Recognition of a DUF2087 domain-containing protein by a nanobody

A helical lysine stood out at this site on the target, a bacterial DUF2087 domain-containing protein. The starting nanobody's CDR3 loop met it through a salt bridge, a hydrogen bond and nonpolar packing at once. All structures and outcomes here were computed, and none was tested by experiment.

Target sequence: MSKINVDEFEKRLEALCLKKGGRGLPRKRQDQHILFKSIALILEPHRDYSESELNEVLKQWLAKIGQKIEIDHVTLRRHLVDEGYISRDRAGMLYKVNDAKMADLFEPETNAINPAKVIEKALKRKEQKKRQYLNRTKRN

Starting nanobody: QVQLVESGGGLVRTGGSLRLSCAASGSIINFAMVKWYRQAPGLQREWIATIRGSGEAYYASSVEGRFTGSRENEETVYLYLNNLEPEDTAVYYCEVLSSFNLETYWGQGTQVTVSS

Predicted complex (target, then binder):
């Protein structure tokens, strides 16, 4: 089974994050893994995170990247642990990135992607297209 | 508040080496990745390397085998430029992704000039 490459990752991340979806995570498991990878990419590798520190990163991800994904950060954290993107220590006190799942599913070059920039660029392209064809002076 | 400073550029002959550094001032001590770009006059900015917070590095094919990135500490990343050629002449920039607030920060750039 071929691993997800950079182009696939960027295209799917854009599609998942710029469109309204249903409640919770996307139905397709590959799409779920795209989202989980994008979270892992913004975490500092090898750093031990307290639960509160990790929760703040997840809230930032939801605010800036996953705005259209209707999920709370506690549920999202549980999925990341269950799917092996984040490991929790025996005491349940600290979390850290786990690279094994990502290495199985993604080409190594995907580790160089800044997912916040992917979304930022996609939003700029969408706004430029609207401006070119439609004058966006709206009043409600 | 947060400032990035690239340094280590300069004038060097073909075949020479330089060490660039990207250092943060202020509160960027937790970063997910540092990316290096270069821009020659009249050209678009070109990605050349990414160094993860772990020190793991990824390179564009144009520089792989000649350039080596490494993490010195939580605030400093180096890019070693070896076997330099005139085509490597450019302003070199670093971009940092903060894992804390997901903001990216750029430095002012450092000039590398490679003479024949």
């Amino acid at each position: 089974m071929s691993k997800i490459n950079v182009d696939e990752f960027e295209k799917r991340l854009e599609a998942l994050c710029l469109k309204k979806g249903g409640r919770g995570l996307p139905r397709k498991r590959q799409d779920q893994h795209i989202l989980f990878k994008s979270i892992a990419l913004i975490l500092e590798p090898h750093r031990d995170y307290s639960e509160s520190e990790l929760n703040e990163v997840l809230k930032q991800w939801l605010a800036k990247i996953g705005q259209k994904i209707e999920i709370d950060h506690v549920t999202l954290r549980r999925h990341l642990v269950d799917e092996g993107y984040i490991s929790r220590d025996r005491a349940g006190m600290l979390y850290k990135v786990n690279d094994a799942k990502m290495a199985d599913l993604f080409e190594p070059e995907t580790n160089a992607i800044n997912p916040a920039k992917v979304i930022e660029k996609a939003l700029k392209r969408k706004e430029q297209k609207k401006r070119q064809y439609l004058n966006r002076t709206k009043r409600n | 508040q947060v400032q990035l400073v690239e340094s280590g550029g300069g004038l060097v002959r073909t075949g020479g080496s330089l060490r660039l550094s990207c250092a943060a001032s202020g509160s960027i001590i937790n970063f997910a990745m540092v990316k290096w770009y270069r821009q020659a006059p009249g050209l678009q900015r070109e990605w050349i390397a990414t160094i993860r917070g772990s020190g793991e590095a990824y390179y564009a094919s144009s520089v792989e085998g000649r350039f080596t990135g490494s993490r010195e500490n939580e605030e400093t990343v180096y890019l070693y430029l070896n076997n330099l050629e005139p085509e490597d002449t450019a302003v070199y920039y670093c971009e940092v992704l903060s894992s804390f607030n997901l903001e990216t920060y750029w430095g002012q750039g450092t000039q590398v000039t490679v003479s024949s």

Numbered sequentially along each chain, that lysine was target K64, engaged by binder N101, L102 and E103. Binder CDR1 and CDR2 lay against target L41 to R47 and P108 to N114, while binder E95 paired with target K117. All mutations were in the binder.

The first design, F31L/M33I, was predicted to be strongly affinity-reducing. In CDR1, M33 had rested against target A112, I113 and N114, while F31 only grazed target E44. No reliable binding pose remained. Branched isoleucine may have fitted less well than flexible methionine, although neither mutation was tested alone.

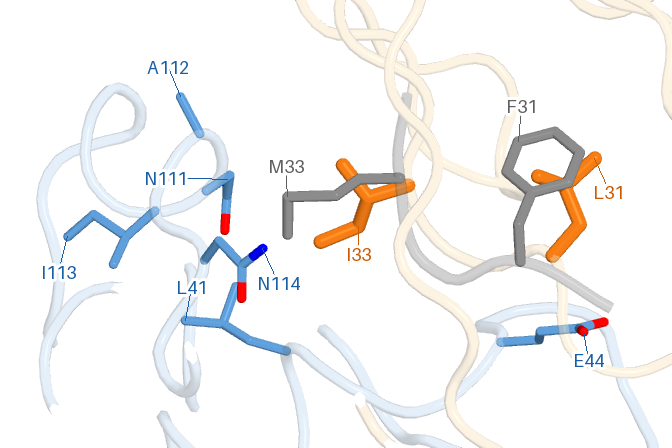
F31L/M33I near target E44, A112, I113 and N114, with old side chains gray, new ones orange and target residues blue. These views use one predicted model apiece and draw its polar contacts as dashes; only those that persist from model to model count as bonds in the text.

The A32L/E103D variant showed better predicted binding and became the running best. In CDR1, leucine kept alanine's contact with target I42 and also reached E44, plausibly filling spare room. The shorter D103 preserved the salt bridge to target K64. Elsewhere, binder R52 gained a hydrogen bond to the target N111 backbone, and framework R71 lost its salt bridge to target E44.

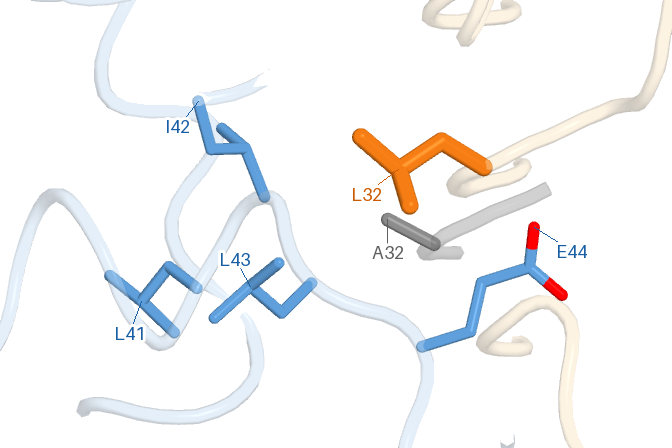
A32L beside target L41, I42, L43 and E44.

L97D/T104I looked like a much worse binder than the running best in the prediction. In CDR3, L97 had leaned on target N114, while T104 hydrogen-bonded to that residue and touched target K117. The variant could not be placed with confidence, perhaps because aspartate brought charge to a packing position.

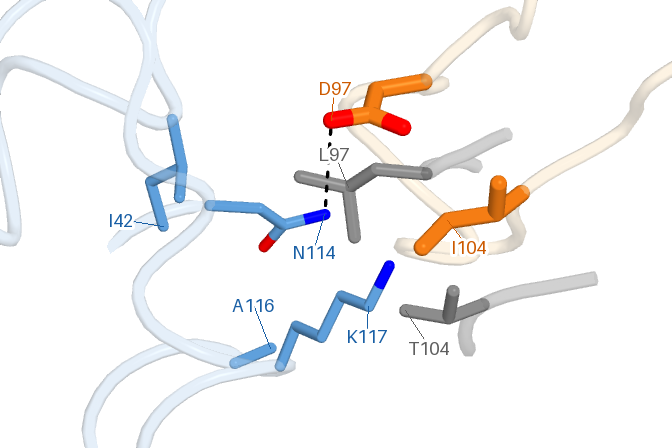
L97D/T104I with target I42, N114, A116 and K117.

Next to the running best, R52T/L97I was computed to bind far worse. R52 in CDR2 had donated hydrogen bonds to the target backbone at L41, L43 and N111, a span threonine could hardly cover. Isoleucine also altered the shape facing target N114, and no dependable complex emerged.

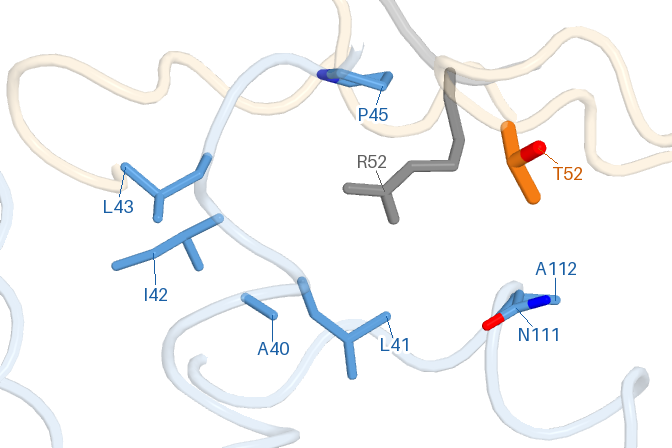
R52T with target L41, L43 and N111.

The modelled binding of T50V/L97S fell far short of the running best. T50 in CDR2 had sat against target A112. Valine removed its hydroxyl, and serine removed most of the nonpolar surface offered to target N114. Either loss could explain why the pose became uncertain.

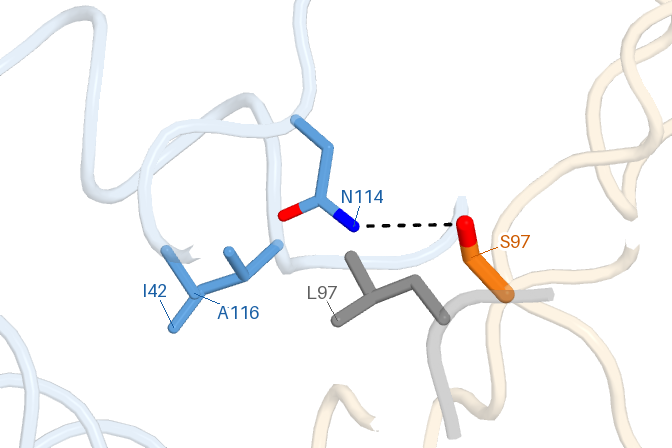
L97S near target I42, N114 and A116.

With R52K/T104D introduced, binding was expected to weaken sharply, and no clear pose was found. Lysine kept the charge but lacked arginine's broad guanidinium group, which can bridge several backbone carbonyls. Aspartate may also have disturbed the hydrogen bond from binder position 104 to target N114.

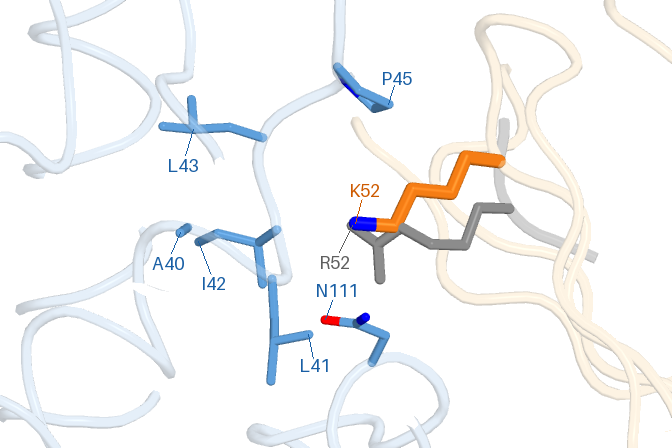
R52K beside target L41, L43 and N111.

T50Q/L97N was predicted to reduce affinity greatly. Glutamine lengthened the side chain facing target A112, and asparagine made the one facing target N114 polar. Crowding or weaker packing was plausible, but the new arrangement was too uncertain to tell.

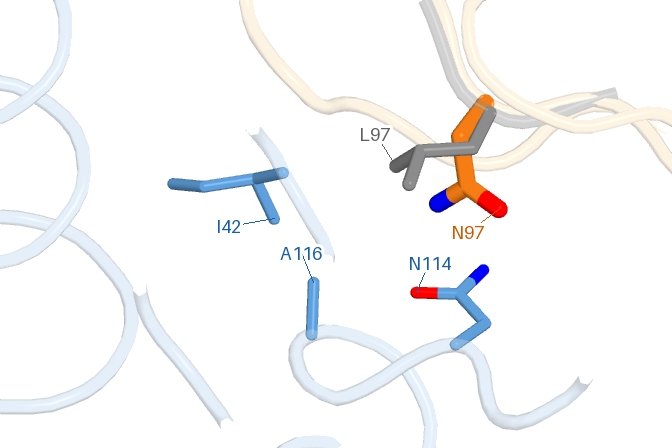
L97N, laid onto the earlier design's pose, with target I42, N114 and A116.

The N30R/L32M variant showed much poorer computed binding. In CDR1, N30 had hydrogen-bonded to target E44, whereas arginine lost that bond and approached the like charge of target R47. M32 still touched target I42 and E44 and added L43, so wider contact alone was evidently not enough.

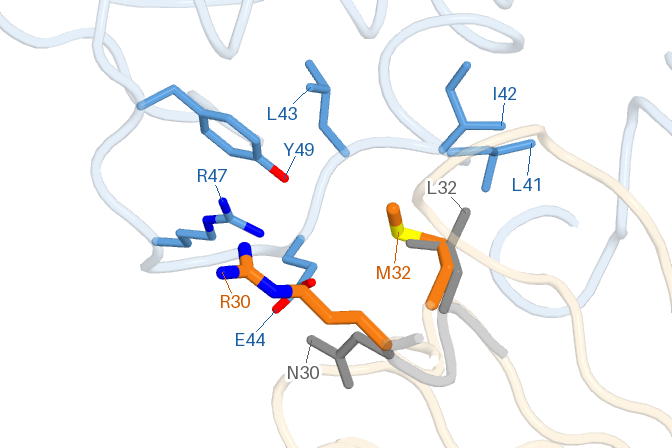
N30R/L32M among target I42, L43, E44 and R47.

As modelled, M33Y/S54N looked far weaker than the running best and had no settled pose. M33 had fitted against target A112 to N114, and S54 in CDR2 against target P45. Both replacements were bulkier and may have held the surfaces apart.

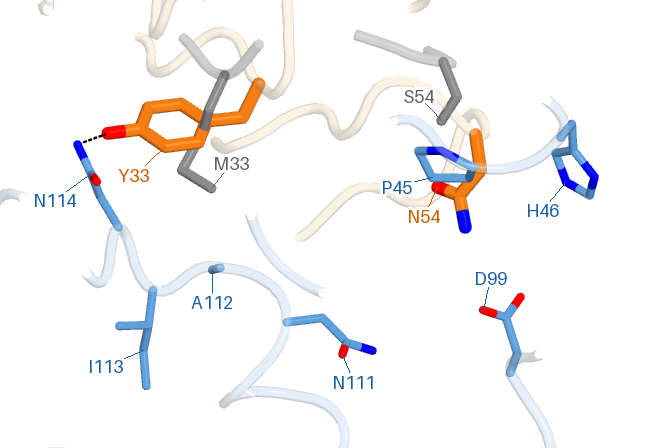
M33Y/S54N with target P45, A112, I113 and N114.

Compared with the running best, R52L/E56V was predicted to bind much worse. Leucine's side chain could supply none of arginine's hydrogen bonds, whereas E56 in CDR2 had merely brushed target P45 and H46. That made R52L the likelier, though unproven, reason that no credible complex remained.

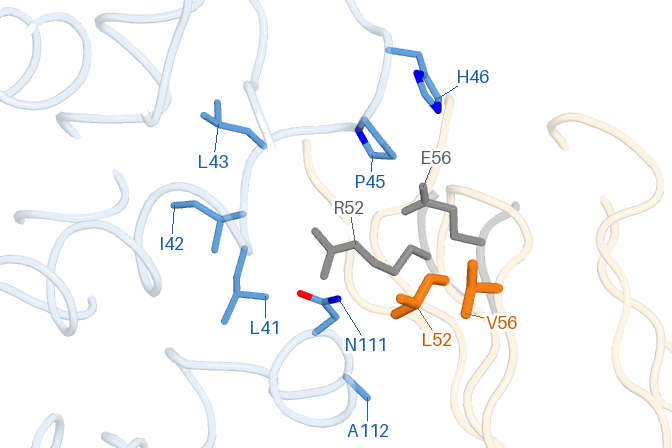
R52L/E56V near target L41, L43, P45, H46 and N111.

The computed binding of S54A/L102R underperformed the running best by a wide margin. L102 had nestled among target I42, Q60 and K64, where arginine would set a positive charge beside a lysine. Alanine also removed the hydroxyl near target P45. The resulting pose was unreliable.

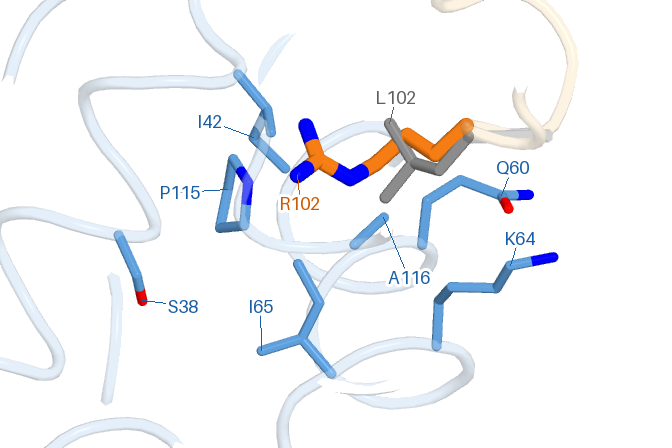
L102R, laid onto the earlier design's pose, with target I42, Q60 and K64.

Introducing T50L/T104S was expected to weaken binding severely and left the binder's placement in doubt. Leucine may have been too large against target A112. Serine kept a hydroxyl for target N114 but lacked a methyl group that may have helped packing against target K117.

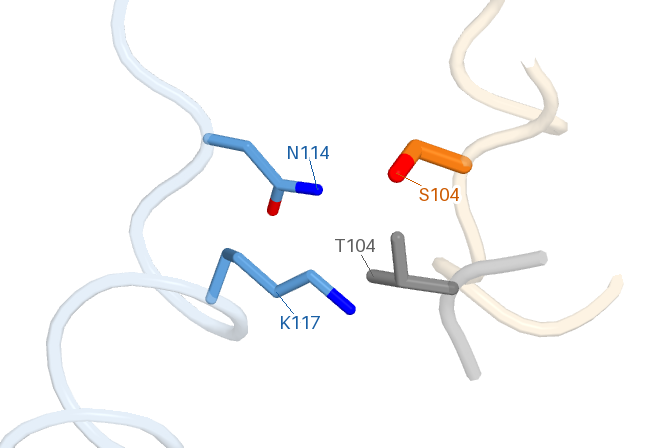
T104S beside target N114 and K117.

The prediction for D103Y/T104Q was a large loss of affinity. Tyrosine gave up the salt bridge to target K64 and scarcely reached that lysine. Q104 kept the contacts with target N114 and K117 and added a hydrogen bond to target E120, suggesting that the lost charge pair outweighed this gain.

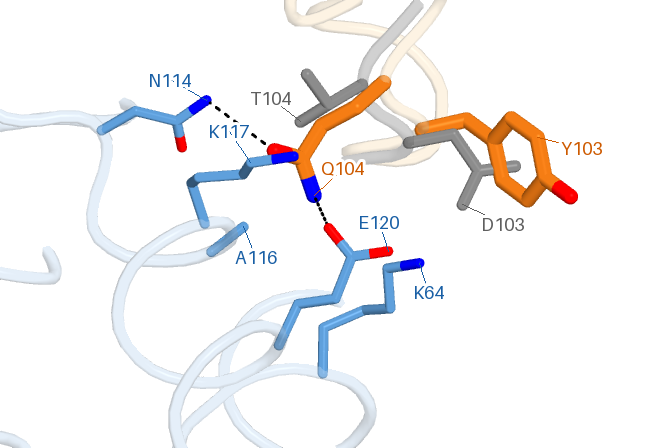
D103Y/T104Q with target K64, N114, K117 and E120.

The G53S/F100E variant showed better modelled binding, and both mutations were carried forward. In CDR2, S53 lightly touched target E44 and P45, where glycine had made no steady contact. In CDR3, E100 only skimmed target Q60, as phenylalanine had. These contacts did not explain the improvement.

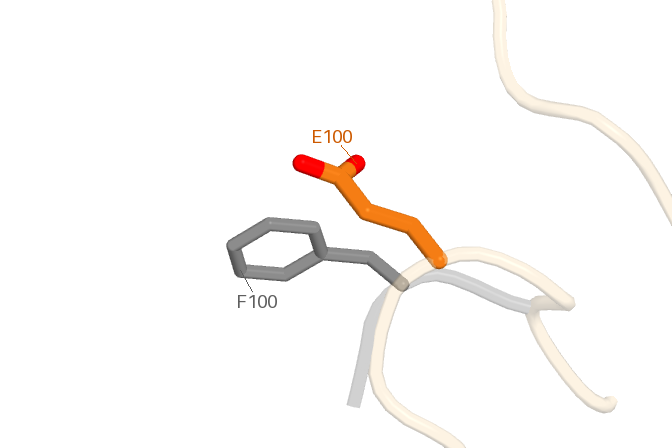
F100E, with no target residue close enough to be drawn.

T50D/L97R looked like a far worse binder than the new running best in the prediction. Both mutations put charge at packing positions, facing target A112 and N114 respectively. No trustworthy pose resulted, possibly reflecting the cost of stripping water from charged groups.

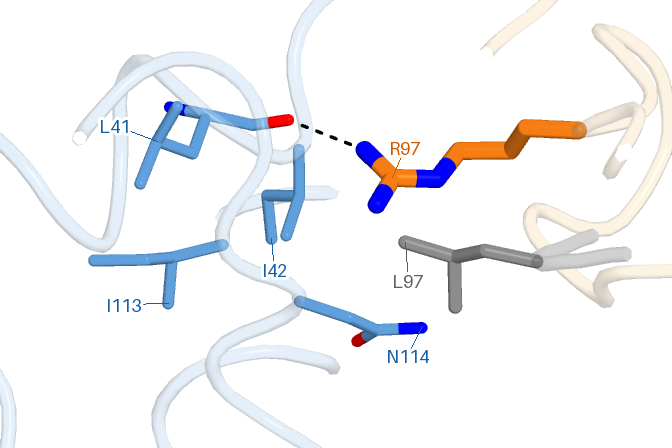
L97R near target L41, I42, I113 and N114.

Next to the running best, N30R/T104I was predicted to bind better, and it took the lead. N30 by then had no stable target contact, while R30 formed a salt bridge with target E44 despite lying near target R47. T104 had come to touch target N114 and K117 only faintly, whereas I104 lay against target A116 and K117, a methyl group and a long aliphatic stem suited to isoleucine. Binder M33 also regained contact with target A112. Both mutations had appeared in losing pairs, so their earlier partners or the earlier background probably accounted for those losses.

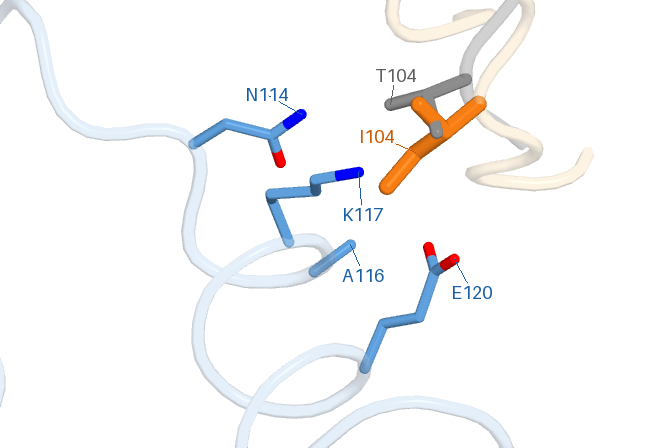
T104I with target N114, A116, K117 and E120.

The expected binding of M33V/S54T fell far below the running best, with no well-defined complex. Valine shortened the reach toward target A112 to N114, and threonine added a branch beside target P45. Either may have spoiled a close fit.

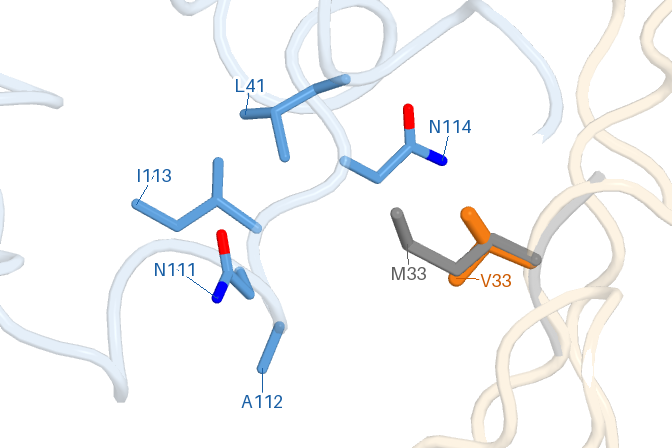
M33V beside target A112, I113 and N114.

The best design overall combined A32L/E103D, G53S/F100E and N30R/T104I. It was predicted to bind far better than the starting nanobody, through a confidently modelled interface.

Final nanobody: QVQLVESGGGLVRTGGSLRLSCAASGSIIRFLMVKWYRQAPGLQREWIATIRSSGEAYYASSVEGRFTGSRENEETVYLYLNNLEPEDTAVYYCEVLSSENLDIYWGQGTQVTVSS

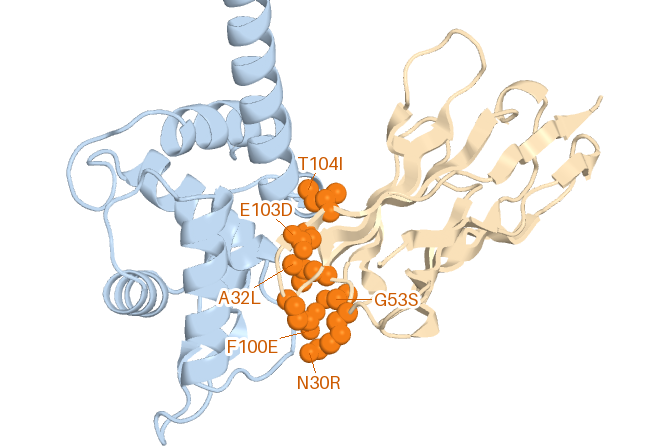
The final complex, with the target pale blue, the binder pale orange and side chains that differ from the start as orange spheres.

The predictions favored a binder that paired with the target's charges: an acid at 103 for target K64, the untested E95 for target K117, and arginine at 30 when it could reach target E44. They also favored nonpolar packing, with L32 and L102 against target I42, M33 along target A112 to N114, L97 on target N114, and I104 against target A116 and K117. Binder R52 and K35 supplied hydrogen bonds to the target backbone and Y58 another to target N111, while the small T50 and S54 fitted target A112 and P45.

The predictions disfavored charge at binder positions 50, 97 and 102, and loss of the acid at 103. Every design that replaced binder M33, T50, R52, S54 or L97 fared far worse, even with conservative substitutions. Because mutations always came in pairs, each position's share remained an inference, but the results favored leaving these side chains intact and seeking gains around them.